Q: Which surface of the target does the binder cover?

A: The target is an MbtH family NRPS accessory protein from Thermomonosporaceae. The binder, a nanobody, covers a patch of strands and loops rich in aromatic and other nonpolar side chains, and reaches a charged helix beside it. All structures here are computed, and each gain or loss in binding is a prediction, not a measurement.

Q: The target sequence is: MPQDTTAQSIQSQTRGRWVCWYGHATGHYWGMPRPPYPWFGIVEGDSPEMLTARIAEVDKYHGRGRRL

The starting nanobody is: QVQLVESGGGLVQAGDSLRLSCAASGRTLRPLSNGWFRQALGKEREFVAVIAWEGDITYYTDSVKGRFTISRDNAKNTVYLQMNSLKPEDTAVYYCARQEPRRGGRRSSPGSIHYWGQGTQVTVSS

A model of the two together, with the target as the first chain:
């Protein structure tokens, strides 16, 4: 529950551009860009902060007009 | 290296169903995600569906929701696209894609590796 709420908070910070969830089997945080997006895939972080950083990296290299 | 081979395409009539397969072979790692894309003649390639292997999270482009289903069979190292209620506007070359972690690097960073198949033609006549 708390980790699920944390993943939803990260998703909200992206203004819904990313789908974010907590993987209960792995204990990791995951993100996938919401189509349309110029890259497909998922990113993973072992903490909320790491997932946030991974999202920013993908947005920087692939997301162009989607970065703030 | 990893090779992806799509199969299952063909010529069908509107309302028919097809199932596309995307088999991975070679020195594979457990994938992070798989996707299906399509390209109609004279158009840019567009996203169709994606599956994240952790948690089986799926997404579809709006025009195929409720008609197409992406799924996977880990034992066969194969991903499927079940296409129901096909329409002429679904006519395209369909490509599968596979995201793997980079060997020796971070598992799910932007440095992951993407593999693409050669495509399979789907033609839907009215």
């Amino acid at each position: 529950m708390p980790q699920d709420t944390t993943a939803q908070s990260i998703q909200s910070q992206t203004r819904g551009r990313w789908v974010c969830w907590y993987g209960h089997a792995t204990g990791h945080y995951w993100g996938m860009p919401r189509p349309p997006y110029p890259w497909f895939g998922i990113v993973e972080g072992d903490s909320p902060e790491m997932l946030t950083a991974r999202i920013a990296e993908v947005d920087k290299y692939h997301g162009r007009g989607r970065r703030l | 290296q990893v090779q992806l081979v799509e199969s299952g395409g063909g010529l069908v009539q509107a309302g028919d169903s097809l199932r596309l397969s995307c088999a991975a072979s070679g020195r594979t790692l457990r994938p992070l995600s798989n996707g299906w894309f399509r390209q109609a003649l004279g158009k840019e390639r567009e996203f169709v569906a994606v599956i994240a292997w952790e948690g089986d999270i799926t997404y579809y482009t709006d025009s195929v929701k409720g008609r197409f289903t992406i799924s996977r069979d880990n034992a066969k190292n194969t991903v499927y696209l079940q296409m129901n209620s096909l329409k002429p506007e679904d006519t395209a070359v369909y490509y599968c894609a596979r995201q793997e972690p980079r060997r020796g690097g971070r598992r799910s960073s932007p440095g992951s590796i993407h593999y693409w198949g050669q495509g399979t033609q789907v033609t839907v006549s009215s």

With residues numbered sequentially along each chain, where do the two meet?

A: The binder's CDR1 and CDR2 loops lie over target Trp21, Trp30, Met32 and Ile42. Its framework and CDR3 surround target Phe40, and the outer part of CDR3 reaches the helix. This design is the first parent sequence, against which mutations are compared until one improves on it.

Q: The first round makes I57R in CDR2. What happens?

A: Predicted binding holds steady, so the parent sequence stays. Arginine rests against target Trp21 as isoleucine did, its long stem probably supplying similar nonpolar surface.

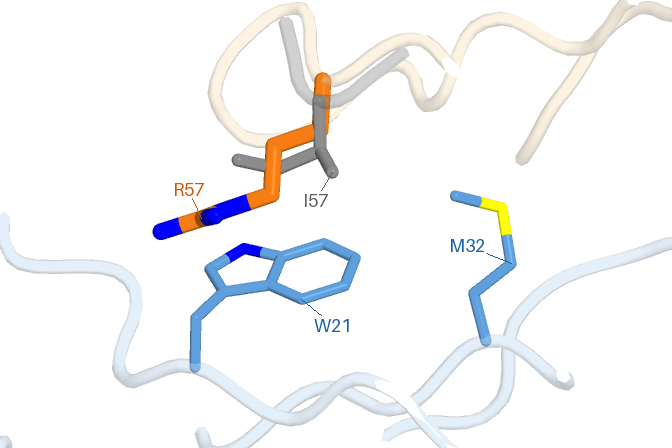
I57R beside target Trp21 and Met32, with the old side chain gray, the new one orange and target residues blue. Throughout, dashed lines are the polar contacts of just the one model drawn; the text counts only contacts that most of the models share.

Q: What about R106L in CDR3?

A: It makes no appreciable difference to the prediction and is not kept. Neither arginine nor leucine finds a lasting contact with the target from here.

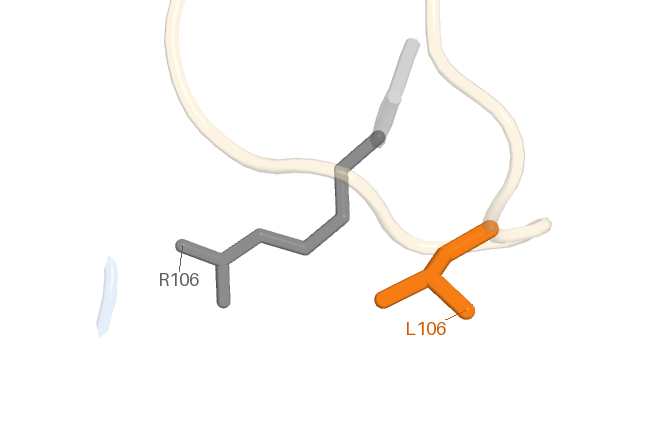
R106L, with the old binder overlaid on the new pose and no target residue near enough to draw.

Q: And R107A, next door?

A: The prediction is level, and the parent sequence stands. The arginine only grazes target Glu44, and alanine brushes that residue and His28, so removing the charge seems to cost little.

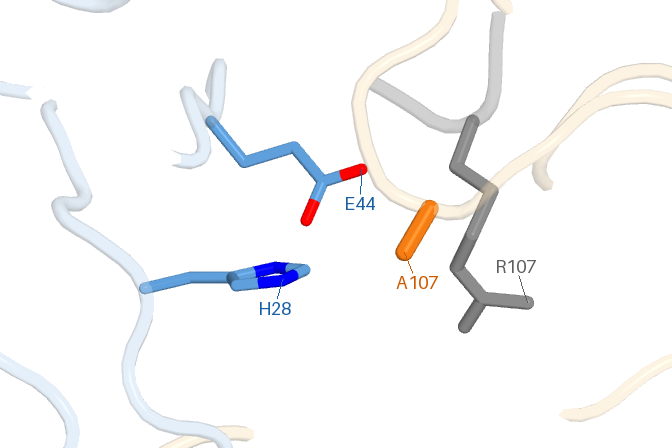
R107A with target His28 and Glu44.

Q: How does A52L in CDR2 fare with R98N and S109R in CDR3?

A: The set gives a predicted loss and is dropped. Binder Leu52 keeps alanine's contacts with target Trp21 and Ile42 and adds Met32, but nearby binder Glu54 loses its hydrogen bonds to target Trp21 and Thr26. Binder Arg109 reaches target Tyr61, while position 98 stays marginal. The larger leucine may displace CDR2, though the three mutations cannot be separated.

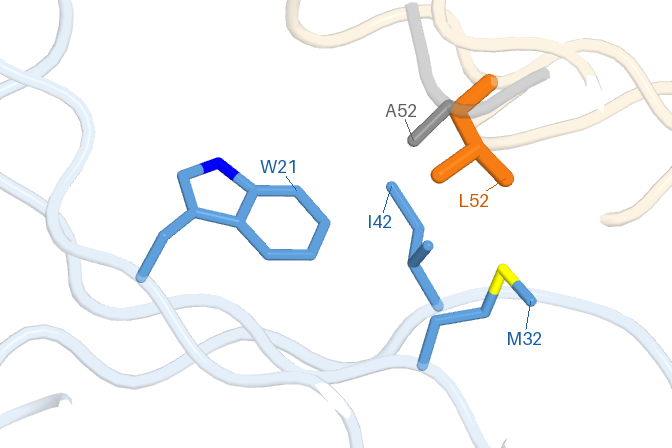
A52L among target Trp21, Met32 and Ile42.

Q: What comes of A52S in CDR2 with A97P at the base of CDR3?

A: A large predicted loss rules the pair out. The original alanines touch target Trp21 and Ile42, and Phe40, respectively, but the variant has no reliable modelled placement, so its contacts cannot be read. Serine brings polarity to a nonpolar spot and proline removes a backbone hydrogen bond donor; either could matter.

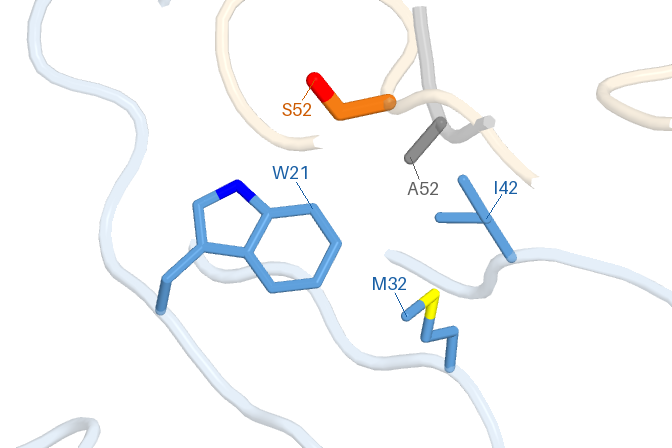
A52S with target Trp21, Met32 and Ile42.

Q: And A52D by itself?

A: This is a predicted loss, and alanine stays. Aspartate still meets target Trp21 but leaves Ile42, as does binder Leu32. Binder Glu54 also loses its backbone hydrogen bond to target Trp21 and its contact with Gly23. A charge is probably hard to bury among these nonpolar side chains.

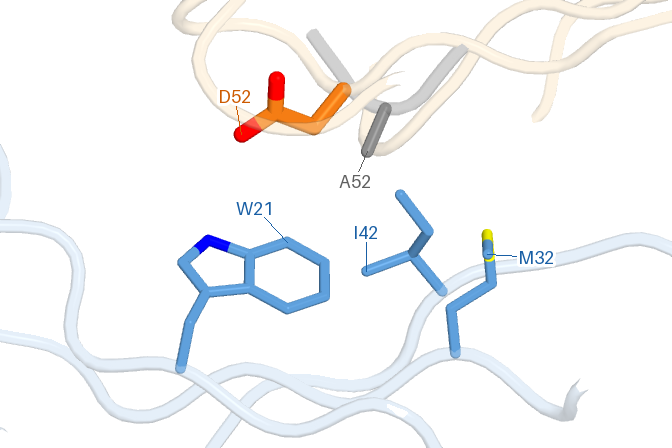
A52D with target Trp21, Met32 and Ile42.

Q: What does S108H do in CDR3?

A: Predicted binding is essentially unchanged, so it is set aside. Serine skims target Glu44 and Arg54, histidine skims Glu57, and neither takes hold.

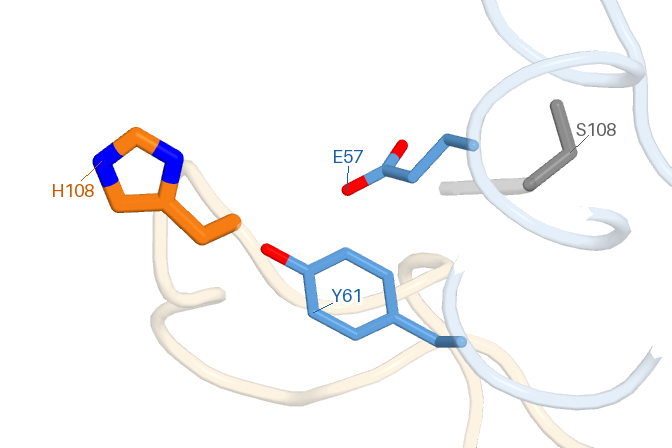
S108H near target Glu57 and Tyr61, with the old binder overlaid on the new pose.

Q: The next round pairs Y59K in CDR2 with P110F in CDR3. With what result?

A: Neither a gain nor a loss is predicted, and the parent sequence remains. Binder Lys59 gives up tyrosine's hydrogen bond to target Arg34, keeps Pro35 and picks up Val19 and Met32. Binder Phe110 retains proline's contact with target Glu57 but not Arg54. These trades may simply cancel.

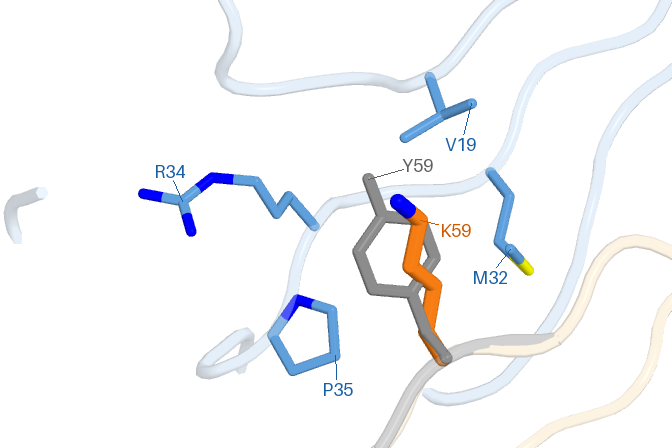
Y59K with target Val19, Met32, Arg34 and Pro35.

Q: What if R106L is combined with S108G in CDR3?

A: The prediction hardly moves, and neither is adopted. Binder Leu106 now grazes target Arg54, and Gly108 drifts toward target Ile42, Val43 and Glu44, but all these contacts are faint.

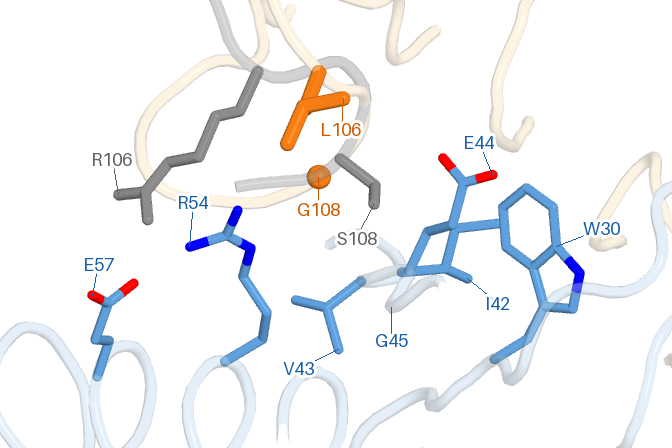
S108G and R106L with target residues including Ile42, Val43, Glu44 and Arg54.

Q: How about A97W, R98V and R106W, all in CDR3?

A: Together they bring a predicted loss and are discarded. Binder Trp97 covers target Gly41 as well as Phe40, while Val98 and Trp106 make little or no contact. Binder Glu54 gains hydrogen bonds, but binder His114 loses its bond to the backbone of target Phe40, and binder Leu32 and Ala52 come off target Ile42. The bulk at 97 may shift the fit, though it is not tested alone.

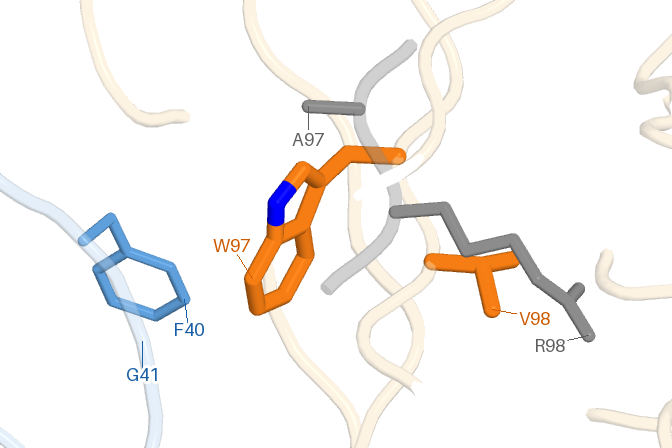
A97W and R98V with target Phe40 and Gly41.

Q: And R106H in CDR3?

A: The predicted result matches the parent sequence, which is retained. Like the arginine, histidine has no stable partner on the target.

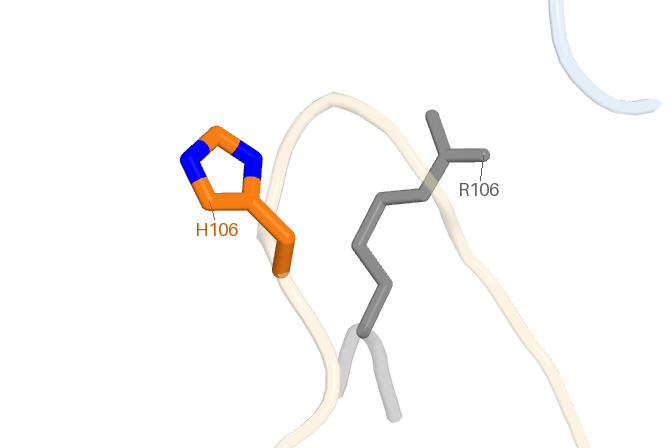
R106H, with the old binder overlaid on the new pose and no target residue in drawing range.

Q: What follows from S108Y in the same loop?

A: No real change is predicted, so serine remains. Tyrosine only brushes target Arg54 and Glu57. Binder Pro110 gains a contact with target Tyr61, to no evident benefit.

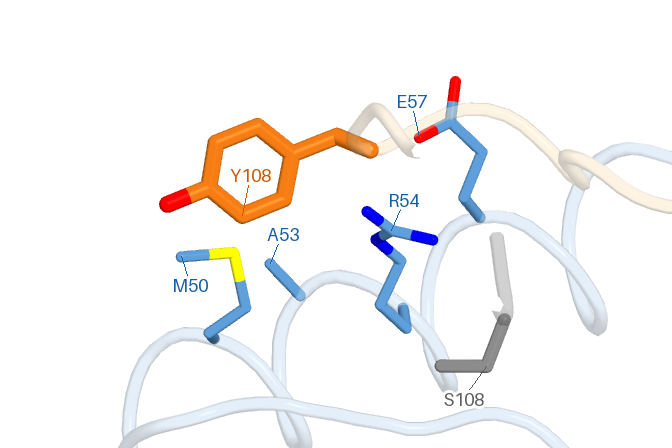
S108Y with target Met50, Ala53, Arg54 and Glu57.

Q: What happens when R107A is joined by P110R in CDR3?

A: The pair yields a large predicted gain and becomes the parent sequence. Binder Ala107 now lies against target Val43 and Glu44, hydrogen bonding to Glu44 through its backbone, including a backbone-to-backbone link. Binder Arg110 meets target Tyr61, whereas proline met Arg54 and Glu57.

Their neighbours engage too: binder Arg106 forms a salt bridge with target Asp46, Ser108 touches target Arg54, and Ser109 touches target Trp39. Since R107A alone is neutral, the gain needs P110R, by itself or in partnership. Perhaps replacing the rigid proline lets the loop settle, with a small residue at 107 letting its backbone approach the target strand.

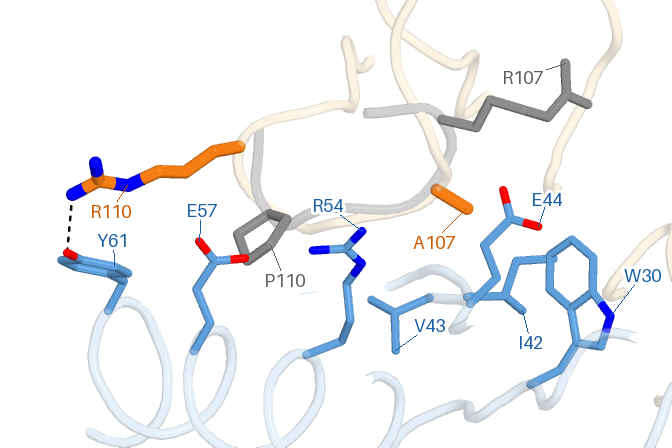
R107A and P110R with target residues including Val43, Glu44, Arg54, Glu57 and Tyr61.

Q: What about P101S, earlier in CDR3?

A: A gain is predicted, and the mutation joins the parent sequence. Neither proline nor serine holds a contact with the target, so local contacts do not explain it. Elsewhere, binder Glu54 gains hydrogen bonds to the backbone of target His24 and Ala25, binder Leu32 settles on target Trp30, and binder Arg106 escapes a close approach to the like charge of target Arg54. Added loop flexibility might allow these adjustments.

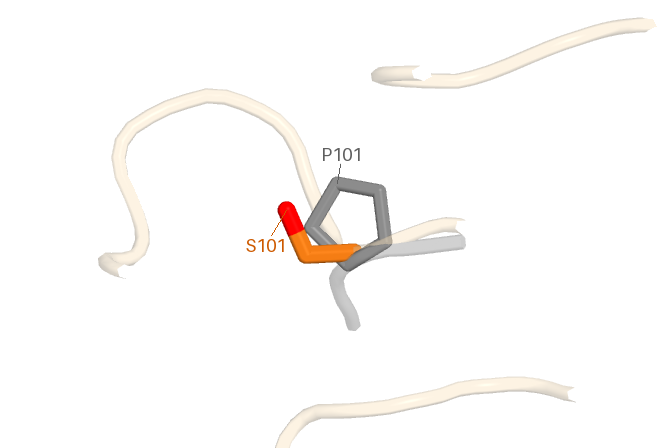
P101S, with no target residue close enough to draw.

Q: How does a round with N34D in CDR1, Y59D in CDR2 and H114V in CDR3 turn out?

A: It produces a predicted gain, and all three carry forward. Binder Asp59 replaces tyrosine's hydrogen bond to target Arg34 with a salt bridge and still touches Pro35. Binder Val114 keeps against target Phe40, though histidine's hydrogen bond there and its contact with Trp39 go. Binder position 34 just grazes target Phe40 either way. The charge pairing is a plausible contributor, even with binder Lys65 now near target Arg34, but no mutation is isolated.

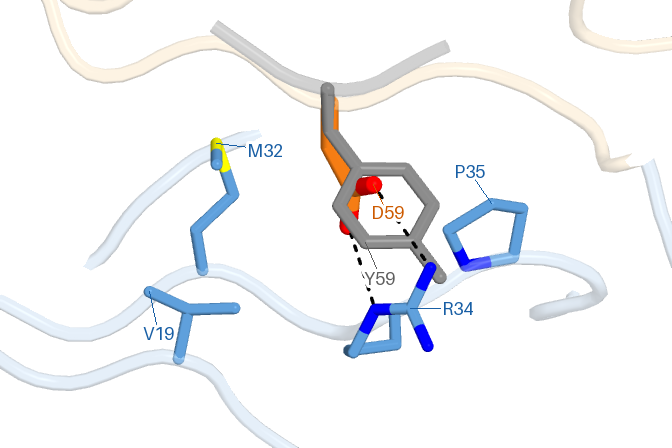
Y59D with target Val19, Met32, Arg34 and Pro35.

Q: What is the effect of E54T in CDR2 with A107Y and S109L in CDR3?

A: The predicted loss is large, and the parent sequence is kept. Binder Thr54 holds target Trp21 and Trp30 but lacks glutamate's hydrogen bonds to the loop from His24 to Thr26, probably being too short. Binder Tyr107 loses alanine's backbone bonds to target Glu44. Binder Leu109 trades serine's hydrogen bond to target Glu57 for broader contact along the helix. Polar anchors vanish in both loops, so the blame cannot be assigned to one.

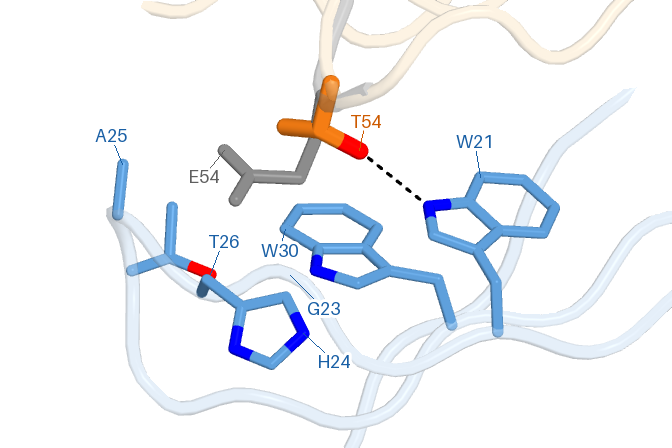
E54T with target Trp21, Trp30 and the stretch from Gly23 to Thr26.

Q: And G105K in CDR3?

A: Predicted binding stays about where it is, so glycine is retained. It only skims target Glu44, and lysine finds no lasting partner despite that nearby negative charge.

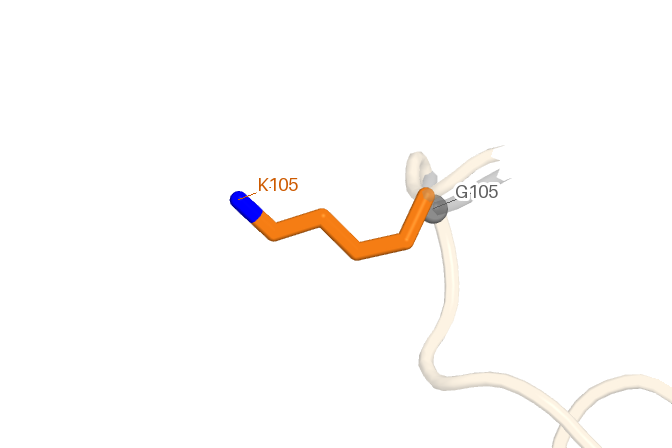
G105K, with no target residue near enough to be shown.

Q: What about S33V in CDR1, V50L in CDR2 and A107R in CDR3?

A: They are set aside after a large predicted loss. Binder Val33 adds target Phe40 and Gly41 to serine's contact with Ile42, and Leu50 keeps valine's partners, target Met32 and Phe40. Binder Arg107 hydrogen bonds to target His28 and Arg54 but loses the backbone bonds to Glu44, while binder Arg106 loses its salt bridge with target Asp46. As with tyrosine, a large residue at 107 may unseat the loop, though both come with other mutations.

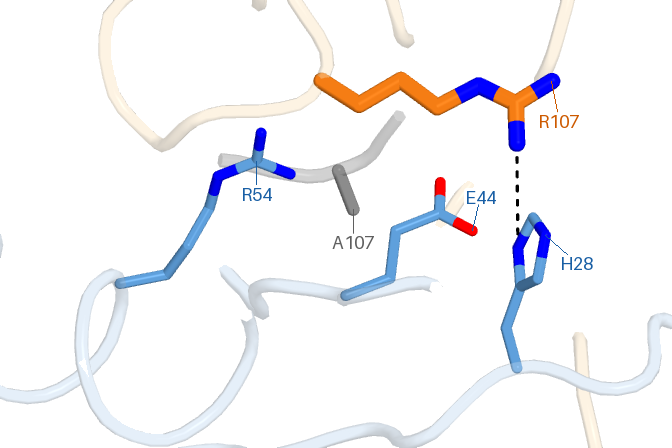
A107R with target His28, Glu44 and Arg54, the old binder overlaid on the new pose.

Q: Which design comes out best overall?

A: The one carrying N34D, Y59D, P101S, R107A, P110R and H114V. It shows a large predicted gain over the start, and its interface is modelled with confidence.

Its sequence is: QVQLVESGGGLVQAGDSLRLSCAASGRTLRPLSDGWFRQALGKEREFVAVIAWEGDITDYTDSVKGRFTISRDNAKNTVYLQMNSLKPEDTAVYYCARQESRRGGRASSRGSIVYWGQGTQVTVSS

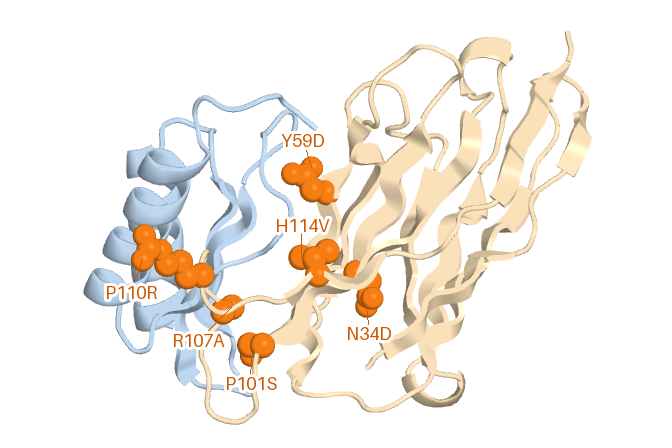
The final complex, with the target pale blue, the binder pale orange and side chains that differ from the start as orange spheres.

Q: What does this target want from a binder?

A: The predictions favor a close-fitting nonpolar centre. Binder Leu32, Val50, Ala52 and Ile57 cover target Trp21, Trp30, Met32 and Ile42, while binder Phe37, Val50, Ala97 and Val114 surround target Phe40.

Around it, they favor well-placed polar groups: binder Glu54 reaching the loop from target His24 to Thr26, Asp59 opposite target Arg34, and Arg106 opposite target Asp46. In CDR3, the best design has serine at 101, a small Ala107 whose backbone bonds to target Glu44, and Ser109 and Arg110 hydrogen bonding to target Glu57 and Tyr61. Several of these choices are supported only in combination.

The predictions disfavor aspartate at binder position 52. More tentatively, they disfavor bulk at 52 or 97, proline at 97, a shorter side chain at 54, and a large one at 107 once that loop is seated. Swapping side chains one by one where CDR3 only skims the target brings no predicted benefit.